# Mutating an antibody Fv against an FHA domain-containing protein

The target is an FHA domain-containing protein from Inquilinus sp., possibly just one domain of it. The site combines strands bearing hydrophobic side chains with loops rich in charged ones.

Target sequence: MGDRVQSIVIGRDERCDLIISSYFASRRHAVVEKRRDRFILTDESSNGTFVVPRQSAEIYLKRESLPLIGRGTISLGAAPGGDDAHTIDYAIGPPD

Starting Fv: VH: EVQLVESGGGLVQPGGSLRLSCAASGYTFSDFQIHWVRQAPGKGLEWVGMIDPEDGYTRFNPNFKDRFTISADTSKNTAYLQMNSLRAEDTAVYYCATRSRRIRSFAYWGQGTLVTVSS VL: DIQMTQSPSSLSASVGDRVTITCKSSQSLGLVLYSRGGYAWYQQKPGKAPKLLIYWANRLQSGVPSRFSGSGSGTDFTLTISSLQPEDFATYYCQQALLRPLTFGQGTKVEIK

Predicted complex (target, then binder):
């Protein structure tokens, strides 16, 4: 997440870079990698990853990769909704 | 019931070293990460780093990269912060903190121990 | 790194006043990630350790009076004290625990008017 770190590990394990306490999340669930000027989300989980780009249909990833573009949500192991307050919002934009 | 008690602070000269201790009780030590947070006089809070006592996994704020190390002794329920090459700007109260399983924020803090780096 | 910027840095208020403190998070990677679960508010009095008030951006820690509340989404977060009491004169910090290094806002000192 700094200049030297090119990836963010996401999961429920406290050793992840981004920790999400969802019951359906794997300990190491997904990775976001910076490749030049693109951010690539890769699912590594048992239950898959749901991505809902803004104003677009839901995308389900299971051991697959997706470039993150624009804005949207990422939900680990279950579709967004219900009691999961730990859905991750993403936005691609210039650094502050 | 959960208690964290820091010790080992004191006066040290620039370039010196000091080891702080964080003694934990009231919970299963290896289940929760121990974090160190410091506060310079009149200043805000700065995260120093953490250790997972289960296997010794650590992470540090890059501002302290090769000067500080963190370790733990599970037989004593104690985490340690080893500070080397101390500078005047390291003068601060050093806290240890852990999070409860349920809320995952720093619900439990020690009282802090003062480190003064001065000639 | 995620930078946390609090506003204001200090304020003066009277007992009974409504106090609002804001906090913005920023990221330097060209990607913003946020989840409410990574945000907290702390109160600190002189000579004491910080005390957790709000976790998950808007949930009240056990034992904290209901006059404290948190709100916000995305990168903008607010702590509100609905009717300030004498024991609330303190410094308040927001914190993100989304990404390492964990970072705190610079603090907001609430002083008696």
């Amino acid at each position: 997440m700094g200049d030297r770190v090119q990836s963010i590990v996401i999961g429920r394990d406290e050793r992840c870079d981004l920790i999400i306490s969802s019951y359906f999340a794997s300990r190491r669930h997904a990775v976001v990698e910076k490749r030049r000027d693109r951010f690539i989300l890769t699912d590594e989980s048992s239950n898959g990853t749901f991505v809902v780009p803004r104003q677009s249909a839901e995308i389900y990833l299971k051991r697959e990769s997706l470039p993150l573009i624009g804005r949207g949500t990422i939900s680990l192991g279950a579709a967004p909704g219900g009691d999961d307050a730990h859905t991750i919002d993403y936005a691609i934009g210039p650094p502050d | 019931e959960v208690q964290l008690v820091e010790s080992g602070g004191g006066l040290v000269q620039p370039g010196g070293s000091l080891r702080l201790s964080c003694a934990a009780s009231g919970y299963t030590f290896s289940d929760f990460q121990i974090h160190w947070v410091r506060q310079a006089p009149g200043k805000g809070l700065e995260w120093v780093g953490m250790i997972d006592p289960e296997d010794g996994y650590t992470r540090f704020n890059p501002n302290f990269k090769d000067r500080f190390t963190i370790s733990a002794d599970t037989s004593k329920n104690t985490a340690y912060l080893q500070m080397n090459s101390l500078r005047a700007e390291d003068t601060a109260v050093y806290y240890c903190a852990t999070r409860s399983r349920r809320i995952r924020s720093f619900a439990y803090w020690g009282q802090g121990t003062l480190v003064t780096v001065s000639s | 790194d995620i930078q946390m910027t609090q506003s204001p840095s200090s304020l003066s208020a009277s007992v009974g006043d409504r106090v609002t403190i804001t906090c913005k998070s920023s990221q330097s990677l060209g990607l913003v990630l946020y989840s409410r679960g990574g945000y907290a508010w702390y109160q600190q009095k002189p000579g004491k350790a910080p005390k957790l008030l709000i976790y998950w951006a808007n949930r009240l820690q056990s034992g904290v009076p209901s006059r404290f509340s948190g709100s916000g989404s995305g990168t903008d977060f607010t702590l509100t004290i609905s009717s300030l009491q004498p024991e609330d004169f303190a410094t308040y910090y927001c914190q993100q625990a989304l990404l390492r290094p964990l970072t705190f806002g610079q603090g907001t000192k609430v002083e008696i008017k």

All structures and binding outcomes here are computational predictions, and none comes from an experiment. Numbering is sequential along each chain, and binder residues carry the label VH or VL.

At the start, the first VL binding loop pairs its backbone with target D89, A91 and G93. The third VL loop covers target D17 and L18, while VH D52 and D55 form salt bridges with target R15. Each round mutates the baseline, the best design so far, and is compared with it.

1. VL L29F and VL L99V together make the Fv bind worse in the prediction. VL L29 only grazes target K34 and F39, whereas phenylalanine rests against both and reaches target Q6, S7 and I8. Valine keeps leucine's contacts with target D17 and L18. Elsewhere, VL W56 leaves target H86, and VL R100 loses its hydrogen bond to the target C16 backbone. These losses may outweigh the added packing, but neither mutation can be blamed alone. Both are dropped.

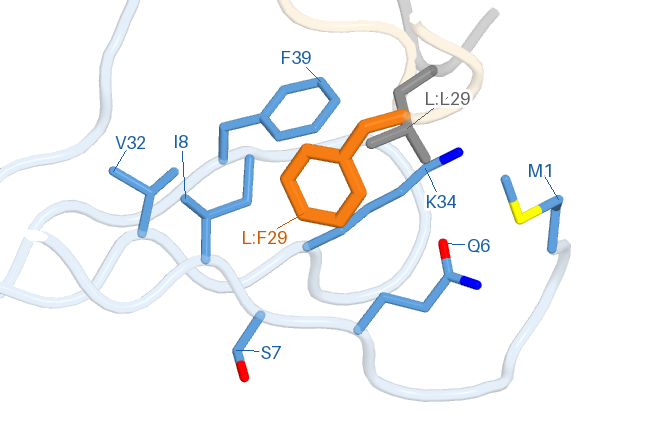
VL L29F is shown near target Q6, S7, I8, K34 and F39, with the old side chain gray, the new one orange and target residues blue. In every panel, a dashed line is a polar contact in that particular model; the discussion ignores those that don't recur across predictions.

2. With VL G30A installed, the Fv is predicted to be a superior binder. The backbone hydrogen bond to target G93 remains, and the new methyl group meets target F39. VL L31 also gains contact with target V32, VL W56 with target A85, and VH R104 with target S21. Alanine plausibly adds hydrophobic contact while steadying a flexible loop. This becomes the baseline.

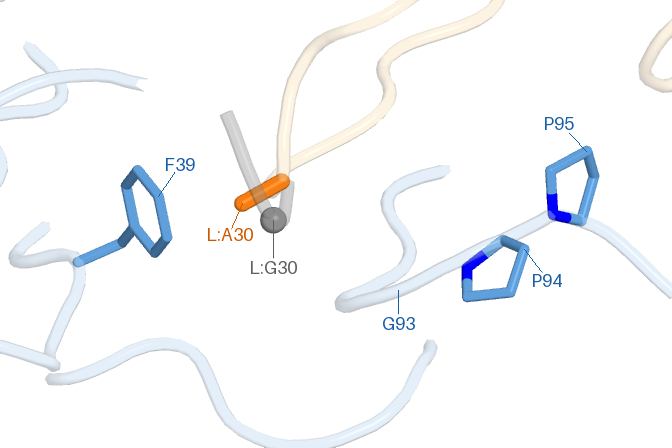
VL G30A is shown with target F39, G93, P94 and P95.

3. VL L98D is expected to leave the Fv binding far less tightly. Leucine, in the third VL loop, lies against target L18. The variant cannot be placed reliably on the target, so its contacts are unknown, but putting a charge against a hydrophobic side chain is a likely cost. Leucine stays.

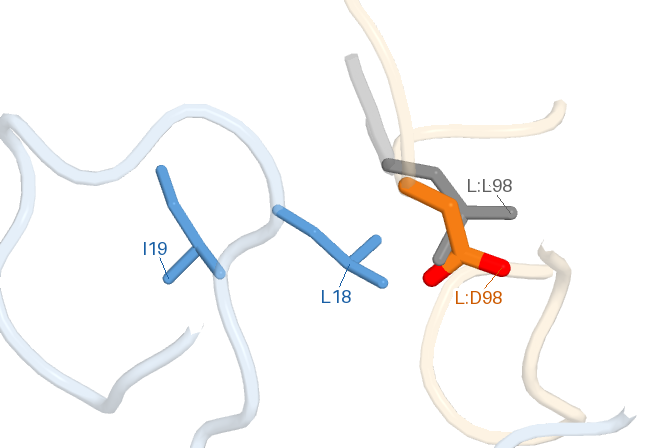
VL L98D is shown with target L18 and I19.

4. When VL G37K is applied, modelled binding weakens. Glycine makes a backbone hydrogen bond with target A85, which lysine merely leans on. VL S35 also loses its hydrogen bonds to the backbone of target A85 and T87, and VH R104 leaves target S21. The long side chain seems to disturb a close backbone fit, and it is discarded.

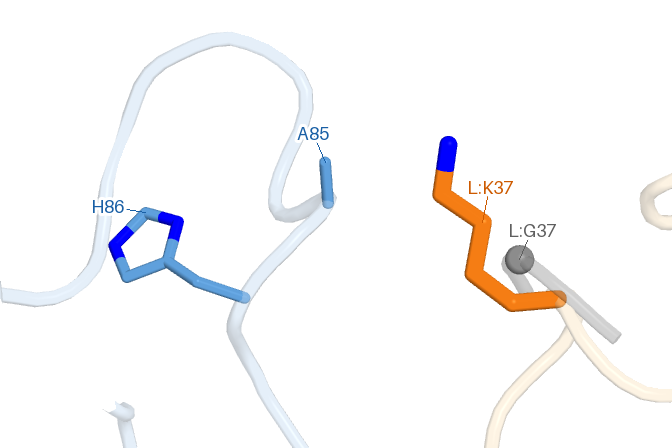
VL G37K is shown with target A85 and H86.

5. VH Y57F and VL Y34T together improve predicted binding. In the second VH loop, phenylalanine lies against target E14 and R15 as tyrosine does. VL T34 keeps the backbone hydrogen bond to target D89 but gives up the ring's packing there. New hydrogen bonds join VL R36 to the target D84 backbone and VL L98 to the target I19 backbone. The loops may settle better, though this round cannot apportion the credit. Both mutations enter the baseline.

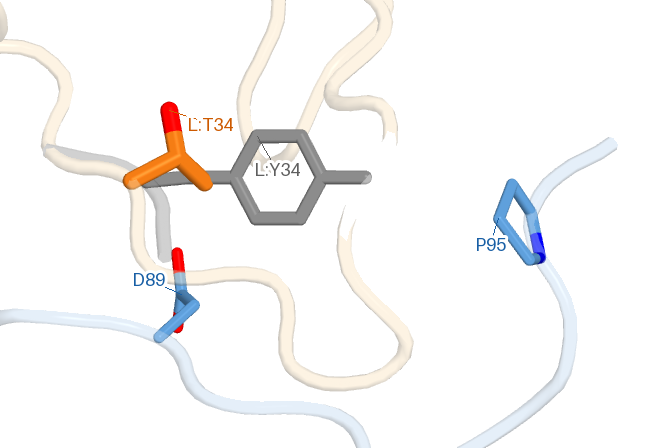
VL Y34T is shown with target D89 and P95.

6. With VH R102D in place, the Fv is computed to be an equivalent binder. This position in the third VH loop trades a backbone hydrogen bond with target S21 for a glancing contact. Since even charge reversal is tolerated, the side chain appears to matter little. The baseline stands.

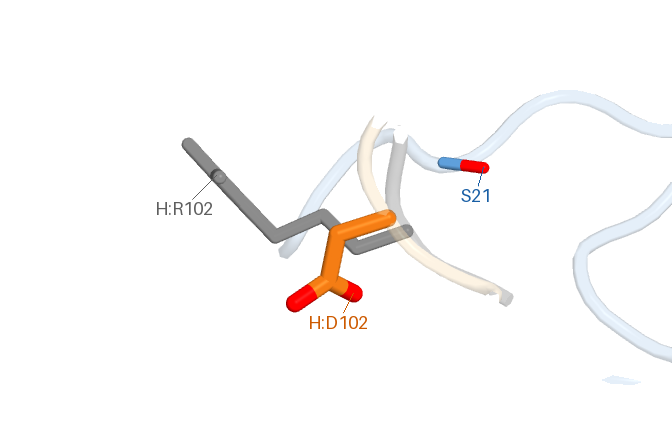
VH R102D is shown with target S21.

7. VL W56Y is expected to leave binding about as tight. Both tryptophan and tyrosine, in the second VL loop, rest on target A85 and H86, so the smaller ring seems sufficient. VL R36 loses its bond to the target D84 backbone without evident cost. Tryptophan is retained.

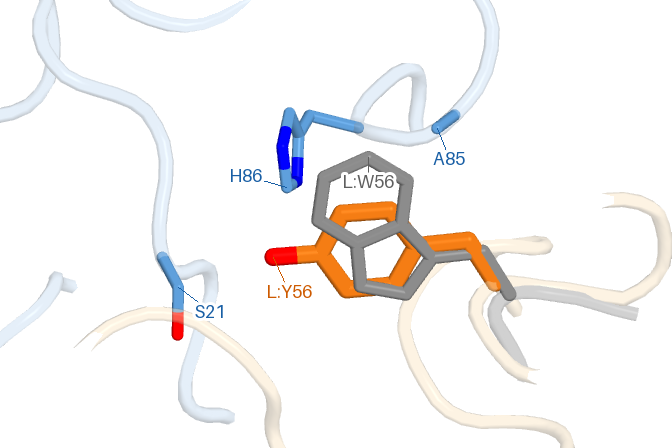
VL W56Y is shown with target S21, A85 and H86.

8. When VL R36K is applied, predicted binding is essentially unchanged. Arginine forms a salt bridge with target D83 and a hydrogen bond to the target D84 backbone. Lysine bridges to target D84 instead, and both touch target A85. This acidic loop apparently accepts either positive side chain. The baseline keeps arginine.

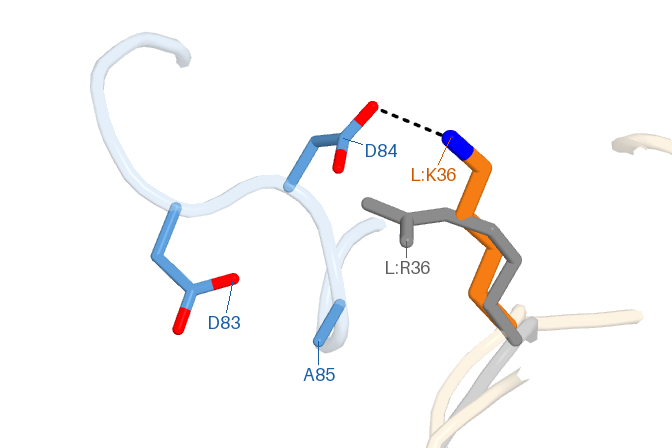
VL R36K is shown with target D83, D84 and A85.

9. VL T34S makes no real difference to computed binding. The backbone hydrogen bond to target D89 persists, and VL S35 gains contact with target I88. Threonine's methyl group therefore looks dispensable, but serine is not adopted.

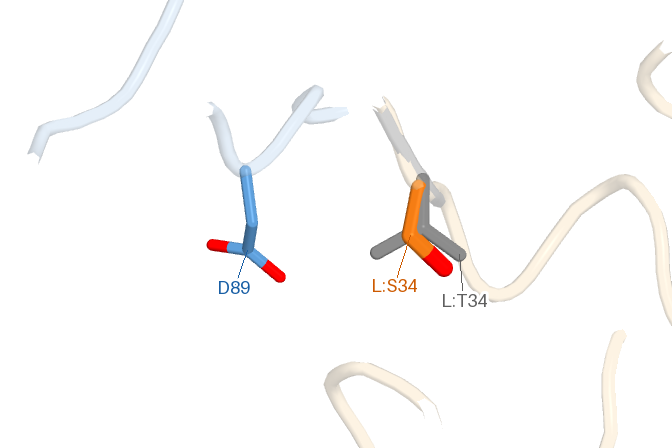
VL T34S is shown with target D89.

10. With VL Q27V installed, the Fv is predicted to be a comparable binder. Glutamine, early in the first VL loop, has no lasting contact with the target, while valine reaches target P95. That contact may be too peripheral to matter, and the mutation is set aside.

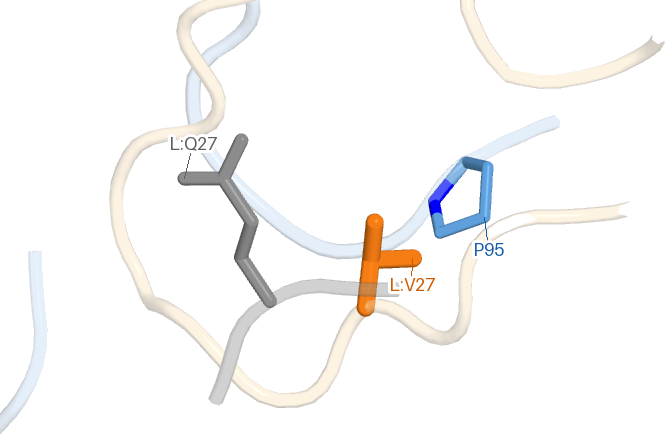
VL Q27V is shown with target P95.

11. VL A30T leaves the modelled Fv binding about as tightly. Threonine preserves alanine's packing against target F39 and its backbone bond to target G93, although VL L98 loses its bond to target I19. There seems to be room for a slightly larger side chain, but no reward. Alanine stays.

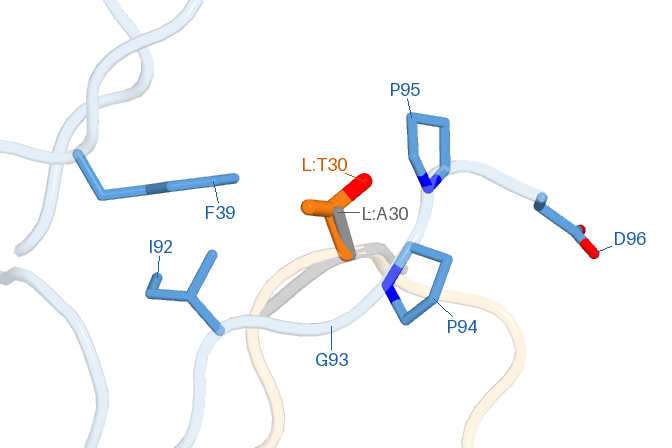
VL A30T is shown with target F39, I92, G93 and P94.

12. When VH F57Y is applied, predicted binding holds steady. Either ring lies against target E14 and R15, and the baseline keeps phenylalanine. This reversion separates the mutations of round 5: since the hydroxyl makes little difference, VL Y34T is the likely source of that gain.

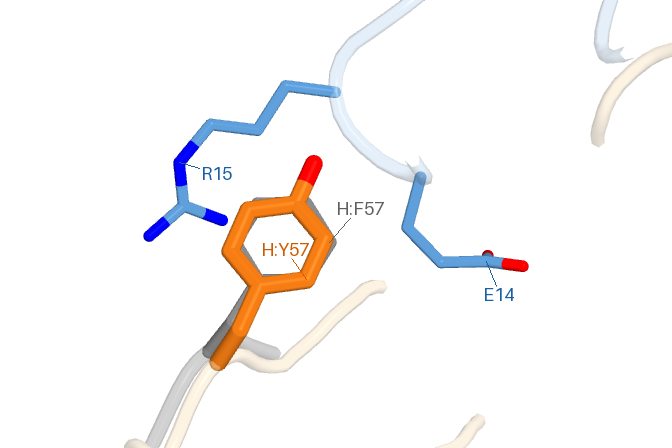
VH F57Y is shown with target E14 and R15.

13. VH F57Y and VL T34I together make predicted binding far worse. The VH ring still meets target E14 and R15, and isoleucine keeps the backbone bond to target D89. VL L98 loses its bond to target I19, but that loss is harmless in round 11, so the contacts do not explain the drop. Because VH F57Y alone is neutral, isoleucine is implicated, perhaps because a bulkier, nonpolar group sits poorly beside the target's aspartate. Neither mutation is kept.

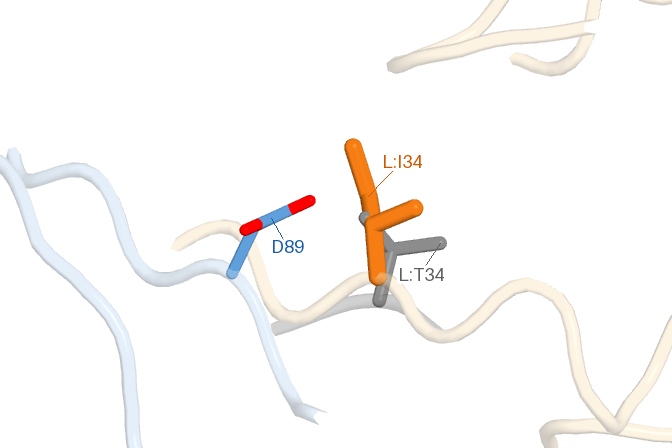
VL T34I is shown with target D89.

14. With VL L99K installed, the Fv is computed to be a better binder. Lysine lies against target L18 just as leucine does, so the contacts offer no clear reason. Its hydrocarbon stem may preserve the packing while its charge complements nearby target D17, although no salt bridge appears. This becomes the baseline.

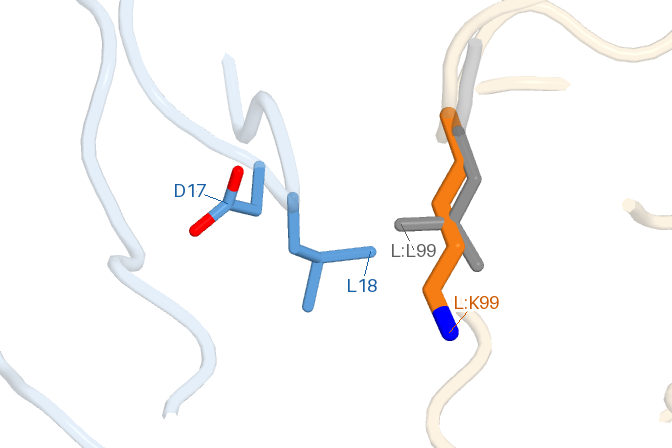
VL L99K is shown with target D17 and L18.

15. VL G37S is expected to leave the Fv binding about as tightly. Serine retains glycine's backbone bond to target A85 and adds contact with target A85 and H86. Set beside the lysine of round 4, this suggests that only a small side chain preserves the backbone fit. Glycine remains.

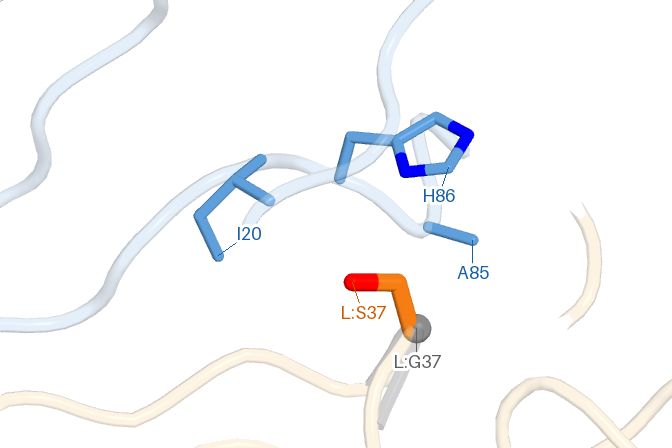
VL G37S is shown with target I20, A85 and H86.

16. When VL G37N and VL A97N are applied, predicted binding weakens sharply. In the baseline, VL G37 bonds to the target A85 backbone, and VL A97, in the third loop, makes no consistent target contact. The variant yields no trustworthy binding geometry. Asparagine could crowd the first loop or distort the third, but the effects cannot be separated. Both are dropped.

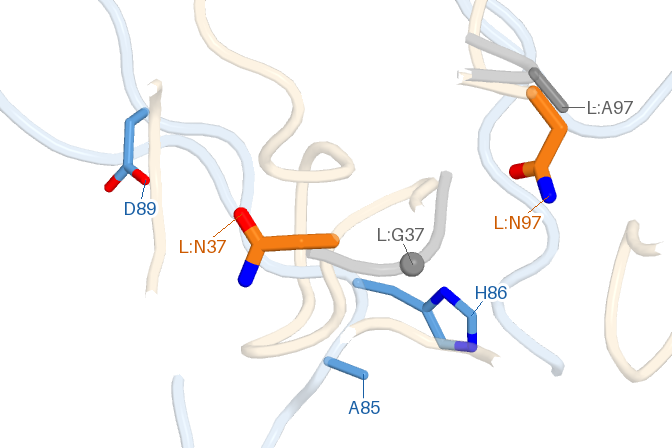
VL G37N and VL A97N are shown with target A85, H86 and D89, with the variant superimposed on the baseline's pose.

The best design is that of round 14, carrying VH Y57F, VL G30A, VL Y34T and VL L99K. It is predicted to bind far better than the starting Fv, and its interface is modelled with confidence.

Final Fv: VH: EVQLVESGGGLVQPGGSLRLSCAASGYTFSDFQIHWVRQAPGKGLEWVGMIDPEDGFTRFNPNFKDRFTISADTSKNTAYLQMNSLRAEDTAVYYCATRSRRIRSFAYWGQGTLVTVSS VL: DIQMTQSPSSLSASVGDRVTITCKSSQSLALVLTSRGGYAWYQQKPGKAPKLLIYWANRLQSGVPSRFSGSGSGTDFTLTISSLQPEDFATYYCQQALKRPLTFGQGTKVEIK

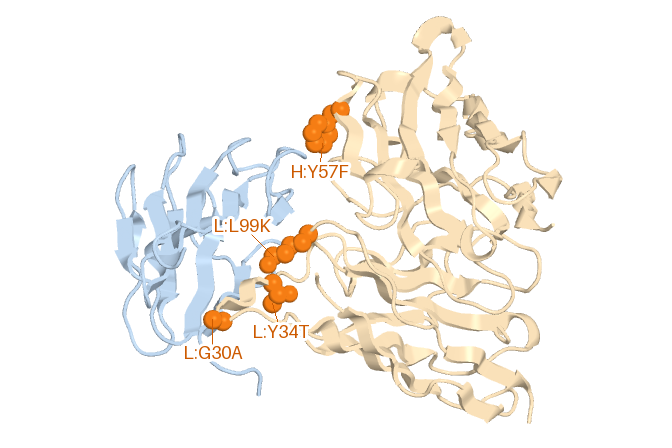
The final complex is shown with the target pale blue, the binder pale orange and side chains that differ from the start as orange spheres.

Against this target, the predictions favor a first VL loop that fits backbone to backbone, with VL A30, V32, T34 and G37 bonding to target G93, A91, D89 and A85, respectively. They prefer alanine or threonine at VL 30, a small hydroxyl-bearing residue at VL 34, and glycine or serine at VL 37. Hydrophobic packing accompanies these bonds: VL L31 meets target F39 and I92, VL L33 meets target I8, L18, I88 and Y90, and VL L98 meets target L18.

Around this core, the predictions favor lysine over leucine at VL 99, and accept arginine or lysine at VL 36 and either aromatic tried at VL 56 and VH 57. VH R99 and R104 pair with target E14, and VH D55 with target R15, though these, like VL L31 and L33, go untested. The models argue against aspartate at VL 98, isoleucine or tyrosine at VL 34 and a long side chain at VL 37, and they give no reward for extra contact alone.